Designing an antibody against an Smr domain-containing protein

The target is an Smr domain-containing protein from Eubacteriales: MKVDLHRMRVWEAAMYLNEAVNNAPENIKEIIVIHGYHNGTSLLDMVRKDFINKRVGKKLLGINQGITSLILN

The starting antibody Fv, numbered sequentially along each chain: VH: EVQLVESGGGLVQPGGSLRLSCAASGFTDDSSLSHWVRQAPGKGLEWVAVVSSKAGVANYADSVKGRFTISADTSKNTAYLQMNSLRAEDTAVYYCSRSSDESGFFAGYWGQGTLVTVSS VL: DIQMTQSPSSLSASVGDRVTITCRASQDSNILLAWYQQKPGKAPKLLIYSTDTLQSGVPSRFSGSRSGTDFTLTISSLQPEDFATYYCQQYTFNPSTWTFGQGTKVEIK

In silico complex, binder last:
């Protein structure tokens, strides 16, 4: 399951991601978050550092700075 | 010069519905999030819901999820709270609010509140 | 869920006193915190956001700080207009976990 946050403001992106995670079906174990980093790092920092949701068990921080994987419980 | 004005509060029976409005004026930035926060008589503050009119996305407190719907009309600079399946514990003064900056997640501006009473 | 336990529930103080109010988070996480002041019959007023950033127009006697899971609002020299109820609010990047503390009533001694 992919969620694209490009061109969103940080707080709106957080709300959007929160809804996507909460509404993900139970059989979905991974959400691939596409956030970029070319307009500064605010989306990257929000997703990797600041975003908290009880369904997220861990975050996979790959080499690609524009993508983060959320592993759901 | 910035103003938030709530309306639509009143007395309603359990199981009933009510629609609150929050008209905003004096804001120059349409990226702000609109919130509803409530306060039961003699009790503390409880965040209820938030909407981004620009992104069309909303988040809700667990206590109201599935019963309340927040929305916004950018052409009228107005946010709404549709409250369905009302319960006695929903009795409160309902405040609308907006942030004073682009962060959107804290209440820099507040209306004066509108009272909702849910009683038989 | 992140719970905020606010203490004390009330306190009595004199004009000029240093007052501290604490909110404790149930988890040590990336919490953003705001402080509000509310007088009877009025809407809350924002004092501090992002843990320690003073809102425009708020007197400098108000300050916020964090140590671990403890967030503190300090009034360095209490003034007559500061007798009110104070609330903390956590506002993480998951709004469905937003909570207010239970409030602290600051009364004149």
């Amino acid at each position: 399951m992919k969620v694209d946050l490009h061109r969103m403001r940080v707080w709106e992106a957080a709300m959007y991601l929160n809804e996507a995670v909460n509404n993900a079906p139970e059989n979905i174990k991974e959400i691939i978050v596409i956030h970029g980093y070319h307009n500064g790092t605010s989306l990257l920092d929000m997703v990797r550092k600041d975003f908290i949701n009880k369904r997220v068990g861990k975050k996979l921080l790959g080499i690609n700075q524009g993508i983060t994987s959320l592993i759901l419980n | 010069e910035v103003q938030l004005v709530e309306s639509g509060g009143g007395l309603v029976q359990p199981g009933g519905s009510l629609r609150l409005s929050c008209a905003a004026s004096g804001f120059t930035d349409d990226s702000s999030l609109s919130h509803w926060v409530r306060q039961a008589p003699g009790k503390g503050l409880e965040w209820v819901a938030v909407v981004s009119s620009k992104a069309g996305v909303a988040n809700y407190a667990d206590s109201v999820k599935g019963r309340f719907t927040i929305s916004a009309d950018t052409s009228k600079n107005t946010a709404y709270l549709q409250m369905n399946s009302l319960r006695a514990e929903d009795t409160a003064v309902y405040y609308c609010s907006r942030s004073s900056d682009e962060s959107g997640f804290f209440a820099g501006y507040w209306g004066q509140g509108t009272l909702v009473t849910v009683s038989s | 869920d992140i719970q905020m336990t606010q203490s004390p529930s009330s306190l009595s103080a004199s004009v000029g006193d240093r007052v501290t109010i604490t909110c404790r988070a149930s988890q040590d996480s990336n919490i953003l915190l705001a402080w509000y002041q509310q007088k009877p019959g009025k809407a809350p007023k924002l004092l501090i956001y992002s843990t320690d950033t003073l809102q425009s127009g708020v007197p400098s006697r108000f300050s916020g700080s964090r140590s671990g899971t403890d967030f503190t609002l300090t009034i360095s020299s209490l003034q007559p207009e500061d007798f009110a109820t104070y609330y903390c609010q956590q506002y993480t990047f998951n709004p469905s976990t937003w909570t207010f503390g239970q409030g602290t009533k600051v009364e004149i001694k």

All structures and changes in binding described here are computed predictions, not measurements.

Step 1. In the starting antibody, our working design, light-chain Y91 rests against the target's W11, and light-chain F93 against its V10, W11, A14, M46 and D50. What follows from Y91W with F93G? The variant is predicted to bind much more weakly and has no reliable pose. Removing a well-connected ring probably leaves a hydrophobic gap, though the larger tryptophan could also crowd the interface.

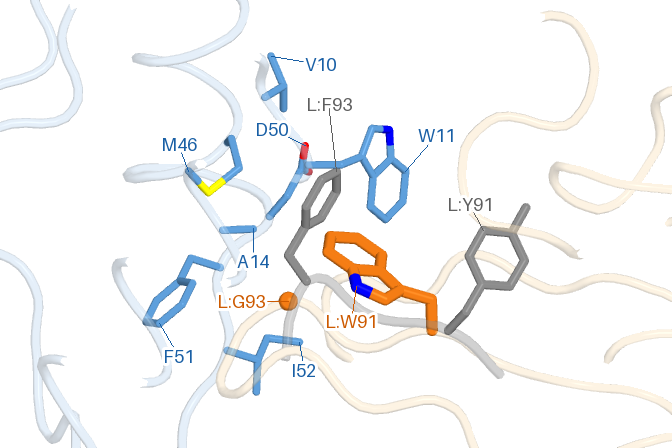
Light-chain Y91W and F93G, overlaid on the earlier pose near target W11 and M46, with old side chains gray, new ones orange and target residues blue. In every panel, a dashed line is a polar contact in that particular model; some don't hold up in repeat predictions, and the text doesn't count them.

Step 2. Heavy-chain S52 hydrogen-bonds to target E12, while light-chain N94 hydrogen-bonds to target N18 and the backbone of I52. How do S52P and N94Q fare together? Predicted binding is far weaker, with no dependable placement. Proline cannot donate serine's hydrogen bond and glutamine's amide reaches farther, so either might be responsible.

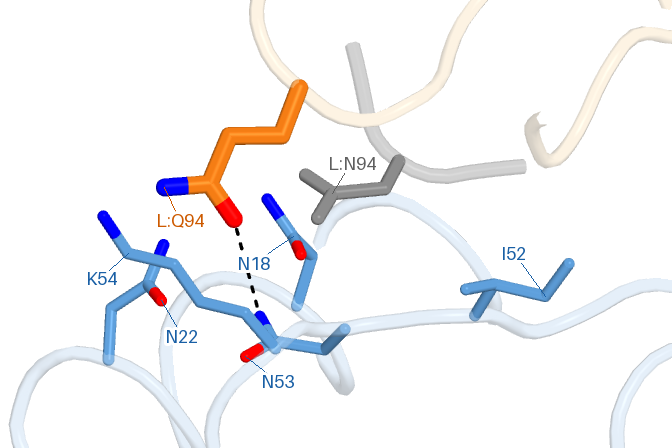
Light-chain N94Q near target N18 and I52.

Step 3. Light-chain T92 lies against target I52. What does T92G do? It is predicted to bind more weakly, and its position on the target is uncertain. Glycine may make this CDR-L3 loop too flexible.

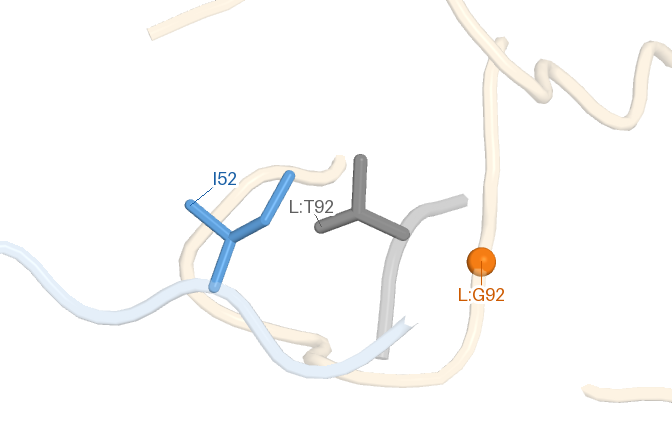
Light-chain T92G with target I52.

Step 4. Heavy-chain V57 touches target M15 and E19. What happens with V57I, one carbon larger? The antibody is expected to bind more weakly. No trustworthy pose emerges, but room against this target helix may be limited.

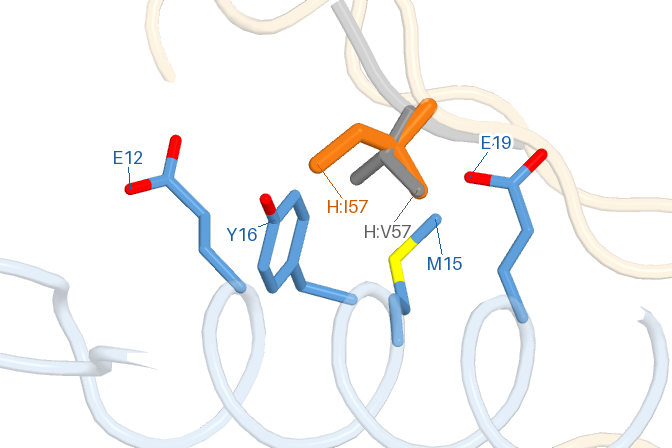
Heavy-chain V57I near target M15 and E19.

Step 5. What about T92S, at the light-chain threonine that touches target I52? This variant is predicted to bind more tightly and becomes the working design. Serine makes no lasting target contact, but the interface shifts. The backbone of heavy-chain S31 hydrogen-bonds to target W11, and heavy-chain F105 reaches target V10 and A14. Heavy-chain S52 loses its bond to target E12, and heavy-chain K54 no longer sits near the similarly positive target R9. Serine may let the loop settle differently without glycine's floppiness.

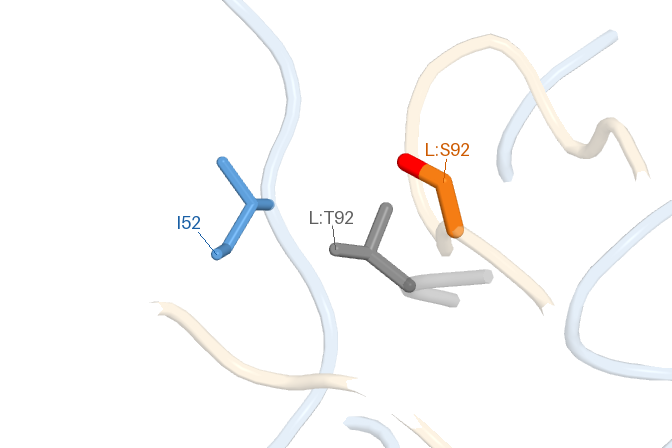
Light-chain T92S with target I52.

Step 6. Heavy-chain S31 now bonds through its backbone to target W11. What is the effect of S31M? The prediction is much weaker binding. Methionine finds no steady partner and the bond disappears. Heavy-chain L33 also loses target M15 and F105 loses target A14, although heavy-chain H35 gains target W11 and S52 regains target E12. The longer side chain may displace CDR-H1.

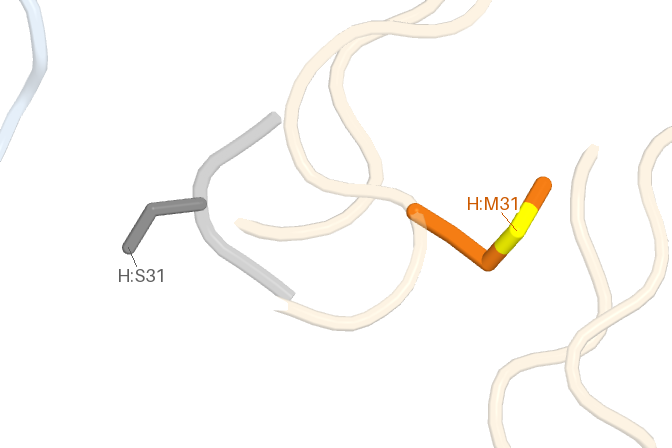
Heavy-chain S31M, with the old binder overlaid on the new pose and no target residue close enough to draw.

Step 7. How does S31E fare at the same heavy-chain serine, whose backbone bonds to target W11? It too is predicted to bind far more weakly. Glutamate forms a salt bridge with target R9, but the backbone bond is lost again. Both results suggest that a small residue, keeping the backbone near the target, matters more here than a charge pair.

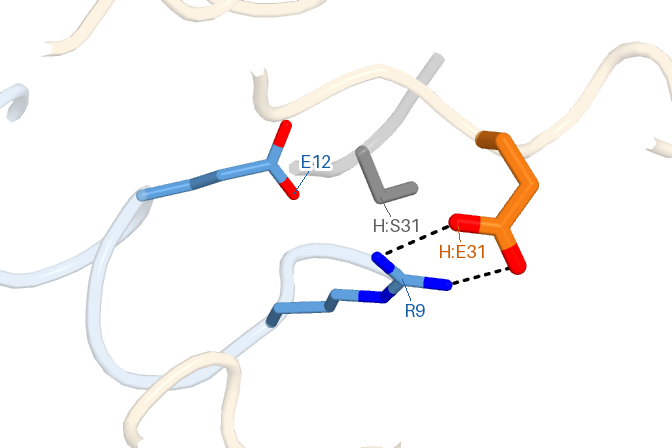
Heavy-chain S31E near target R9 and E12.

Step 8. Heavy-chain A55 touches target Y16, and light-chain N94 now touches target I52 and N53. What comes of A55I with N94S? Much weaker binding is predicted. Isoleucine reaches target E12, M15 and Y16, while serine keeps only N53. Some contacts form elsewhere, but heavy-chain S31 loses its bond to target W11 and light-chain N30 its bond to the backbone of target K49. The added bulk may push the antibody out of position, though the two substitutions cannot be separated.

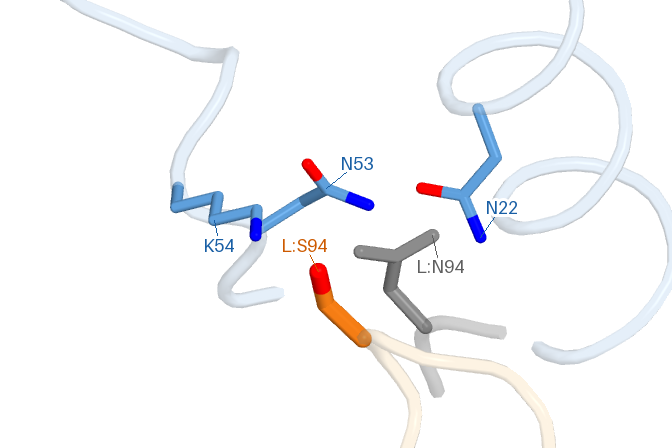
Light-chain N94S near target N53, with the old binder overlaid on the new pose.

Step 9. Heavy-chain S100 only grazes target W11. What does S100V bring? The variant is expected to bind much more weakly and cannot be placed with confidence. So slight a contact does not explain this, but a branched, nonpolar side chain might distort CDR-H3.

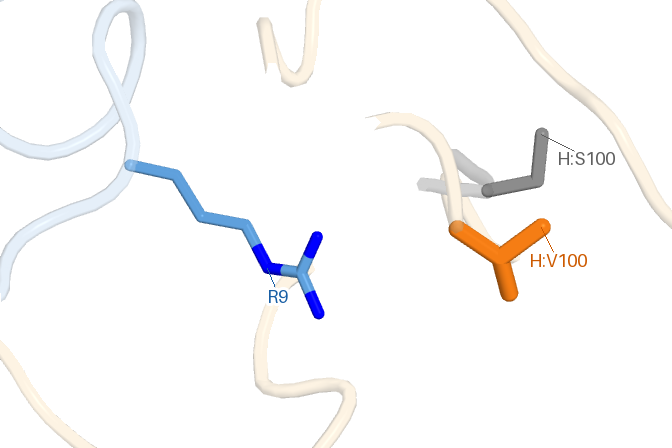
Heavy-chain S100V near target R9.

Step 10. Heavy-chain S52 brushes target E12, and heavy-chain V57 lies across target M15, Y16 and E19. How does the design respond to S52G with V57T? It is predicted to bind far more weakly, with an unresolved pose. Glycine could loosen CDR-H2, or threonine's hydroxyl could suit a largely nonpolar contact poorly.

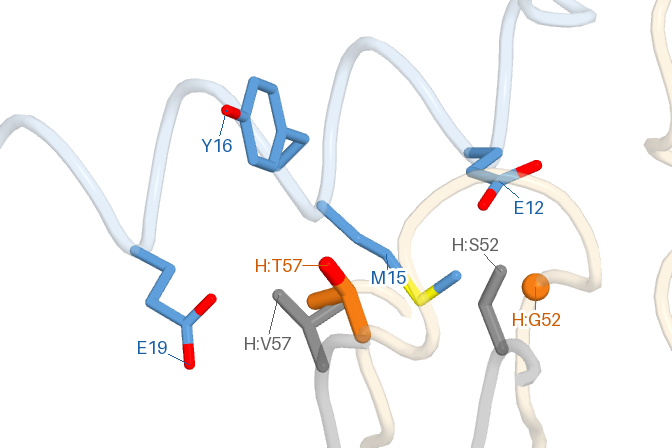
Heavy-chain S52G and V57T near target E12, M15, Y16 and E19.

Step 11. Heavy-chain S32 has marginal contact with target W11, while heavy-chain L33 sits against both W11 and M15. What do S32R and L33I do together? Modelled binding is much weaker, and no convincing arrangement appears. Arginine adds bulk and positive charge facing a target that carries R7 and R9, and isoleucine branches closer to the backbone than leucine. Either could spoil the fit.

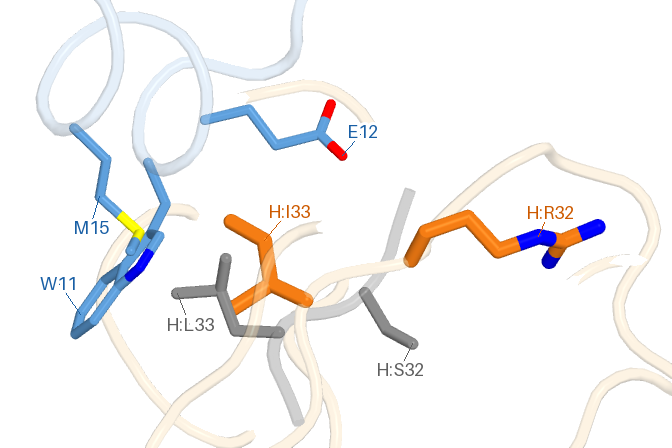
Heavy-chain S32R and L33I near target W11 and M15.

Step 12. Light-chain N94 contacts target I52 and N53, and light-chain S96 contacts target N18. What results from N94A with S96Q? The pair is predicted to bind more tightly, and both join the working design. Alanine keeps I52, while glutamine keeps N18 and adds a hydrogen bond to the backbone of target A14. Heavy-chain V57 loses target Y16. Glutamine's reach and alanine's compact nonpolar surface plausibly help, but neither is tested alone.

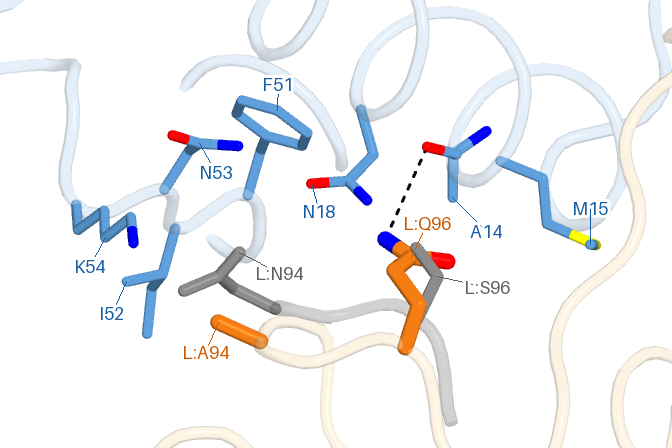
Light-chain N94A and S96Q near target A14, N18 and I52.

Step 13. Heavy-chain V50 rests on target M15, and heavy-chain S99 just reaches target W11. What about V50P with S99R? The antibody is predicted to bind much more weakly, without a well-defined pose. Proline may disrupt the strand leading into CDR-H2, or arginine may be too large to fit beside the target's tryptophan.

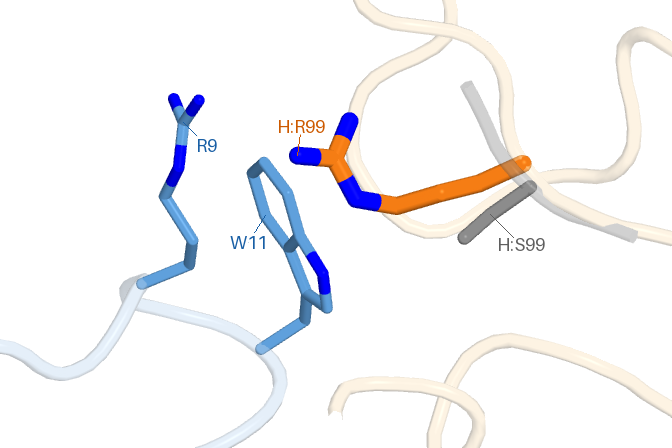
Heavy-chain S99R, overlaid on the earlier pose near target R9 and W11.

Step 14. Heavy-chain S52 skims target E12 and M15, and heavy-chain K54 lies against E12. How do S52A and K54R change things? Tighter binding is predicted, so the working design takes both. Alanine nestles against E12, and arginine forms a salt bridge with it while hydrogen-bonding to the backbone of target R7. Heavy-chain V57 regains target Y16. Arginine's broad guanidinium group can serve two partners, which probably contributes, although alanine may share the credit.

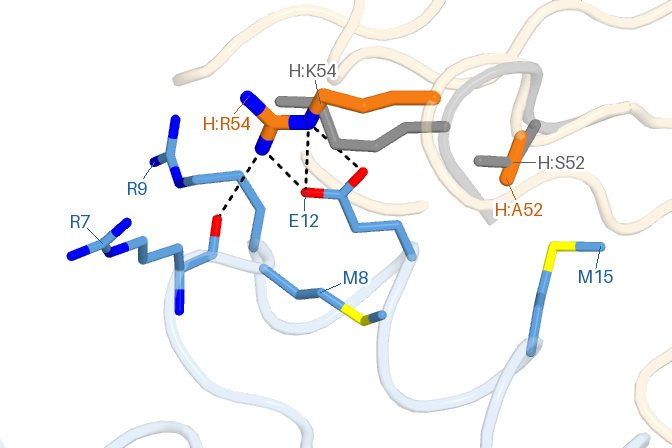
Heavy-chain S52A and K54R near target R7 and E12.

Step 15. Heavy-chain D101 forms a salt bridge with target R9. What does D101E do? Predicted binding is about the same, and the working design keeps aspartate. Glutamate preserves the bridge, while heavy-chain L33 loses target M15. The charge seems to matter more than the length.

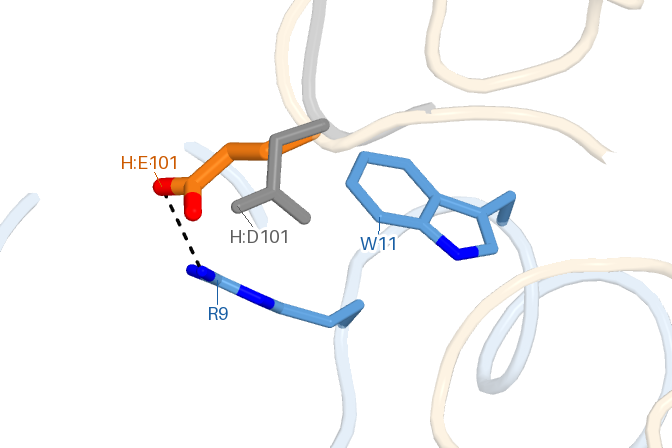
Heavy-chain D101E near target R9 and W11.

The best design comes from step 14 and carries light-chain T92S, N94A and S96Q with heavy-chain S52A and K54R. It is predicted, with a confidently modelled interface, to bind much more tightly than the starting antibody.

Its sequence is: VH: EVQLVESGGGLVQPGGSLRLSCAASGFTDDSSLSHWVRQAPGKGLEWVAVVASRAGVANYADSVKGRFTISADTSKNTAYLQMNSLRAEDTAVYYCSRSSDESGFFAGYWGQGTLVTVSS VL: DIQMTQSPSSLSASVGDRVTITCRASQDSNILLAWYQQKPGKAPKLLIYSTDTLQSGVPSRFSGSRSGTDFTLTISSLQPEDFATYYCQQYSFAPQTWTFGQGTKVEIK

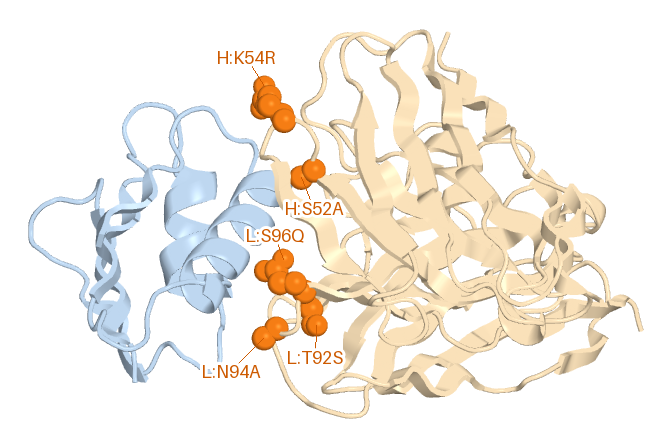
The final complex, with the target pale blue, the binder pale orange and side chains that differ from the start as orange spheres.

The predictions favor a binder that covers the target's helical face around W11, A14, M15 and Y16 with well-fitted nonpolar side chains: heavy-chain L33, V50, A55, V57 and F105. Light-chain F93 extends that cover to target M46 and F51, and light-chain A94 meets target I52.

Around this core, the favored polar partners are arginine at heavy-chain 54 for target E12 and the R7 backbone, and either acidic residue at heavy-chain 101 for target R9. Light-chain Q96 bonds to the backbone of target A14, and light-chain N30 to that of target K49 and D50. Serine is preferred at heavy-chain 31 and light-chain 92.

The predictions argue against long side chains at heavy-chain 31, even for a salt bridge, and against isoleucine at heavy-chain 57 or valine at heavy-chain 100. Every variant introducing glycine or proline is also predicted to bind more weakly, although only light-chain T92G tests such a substitution alone.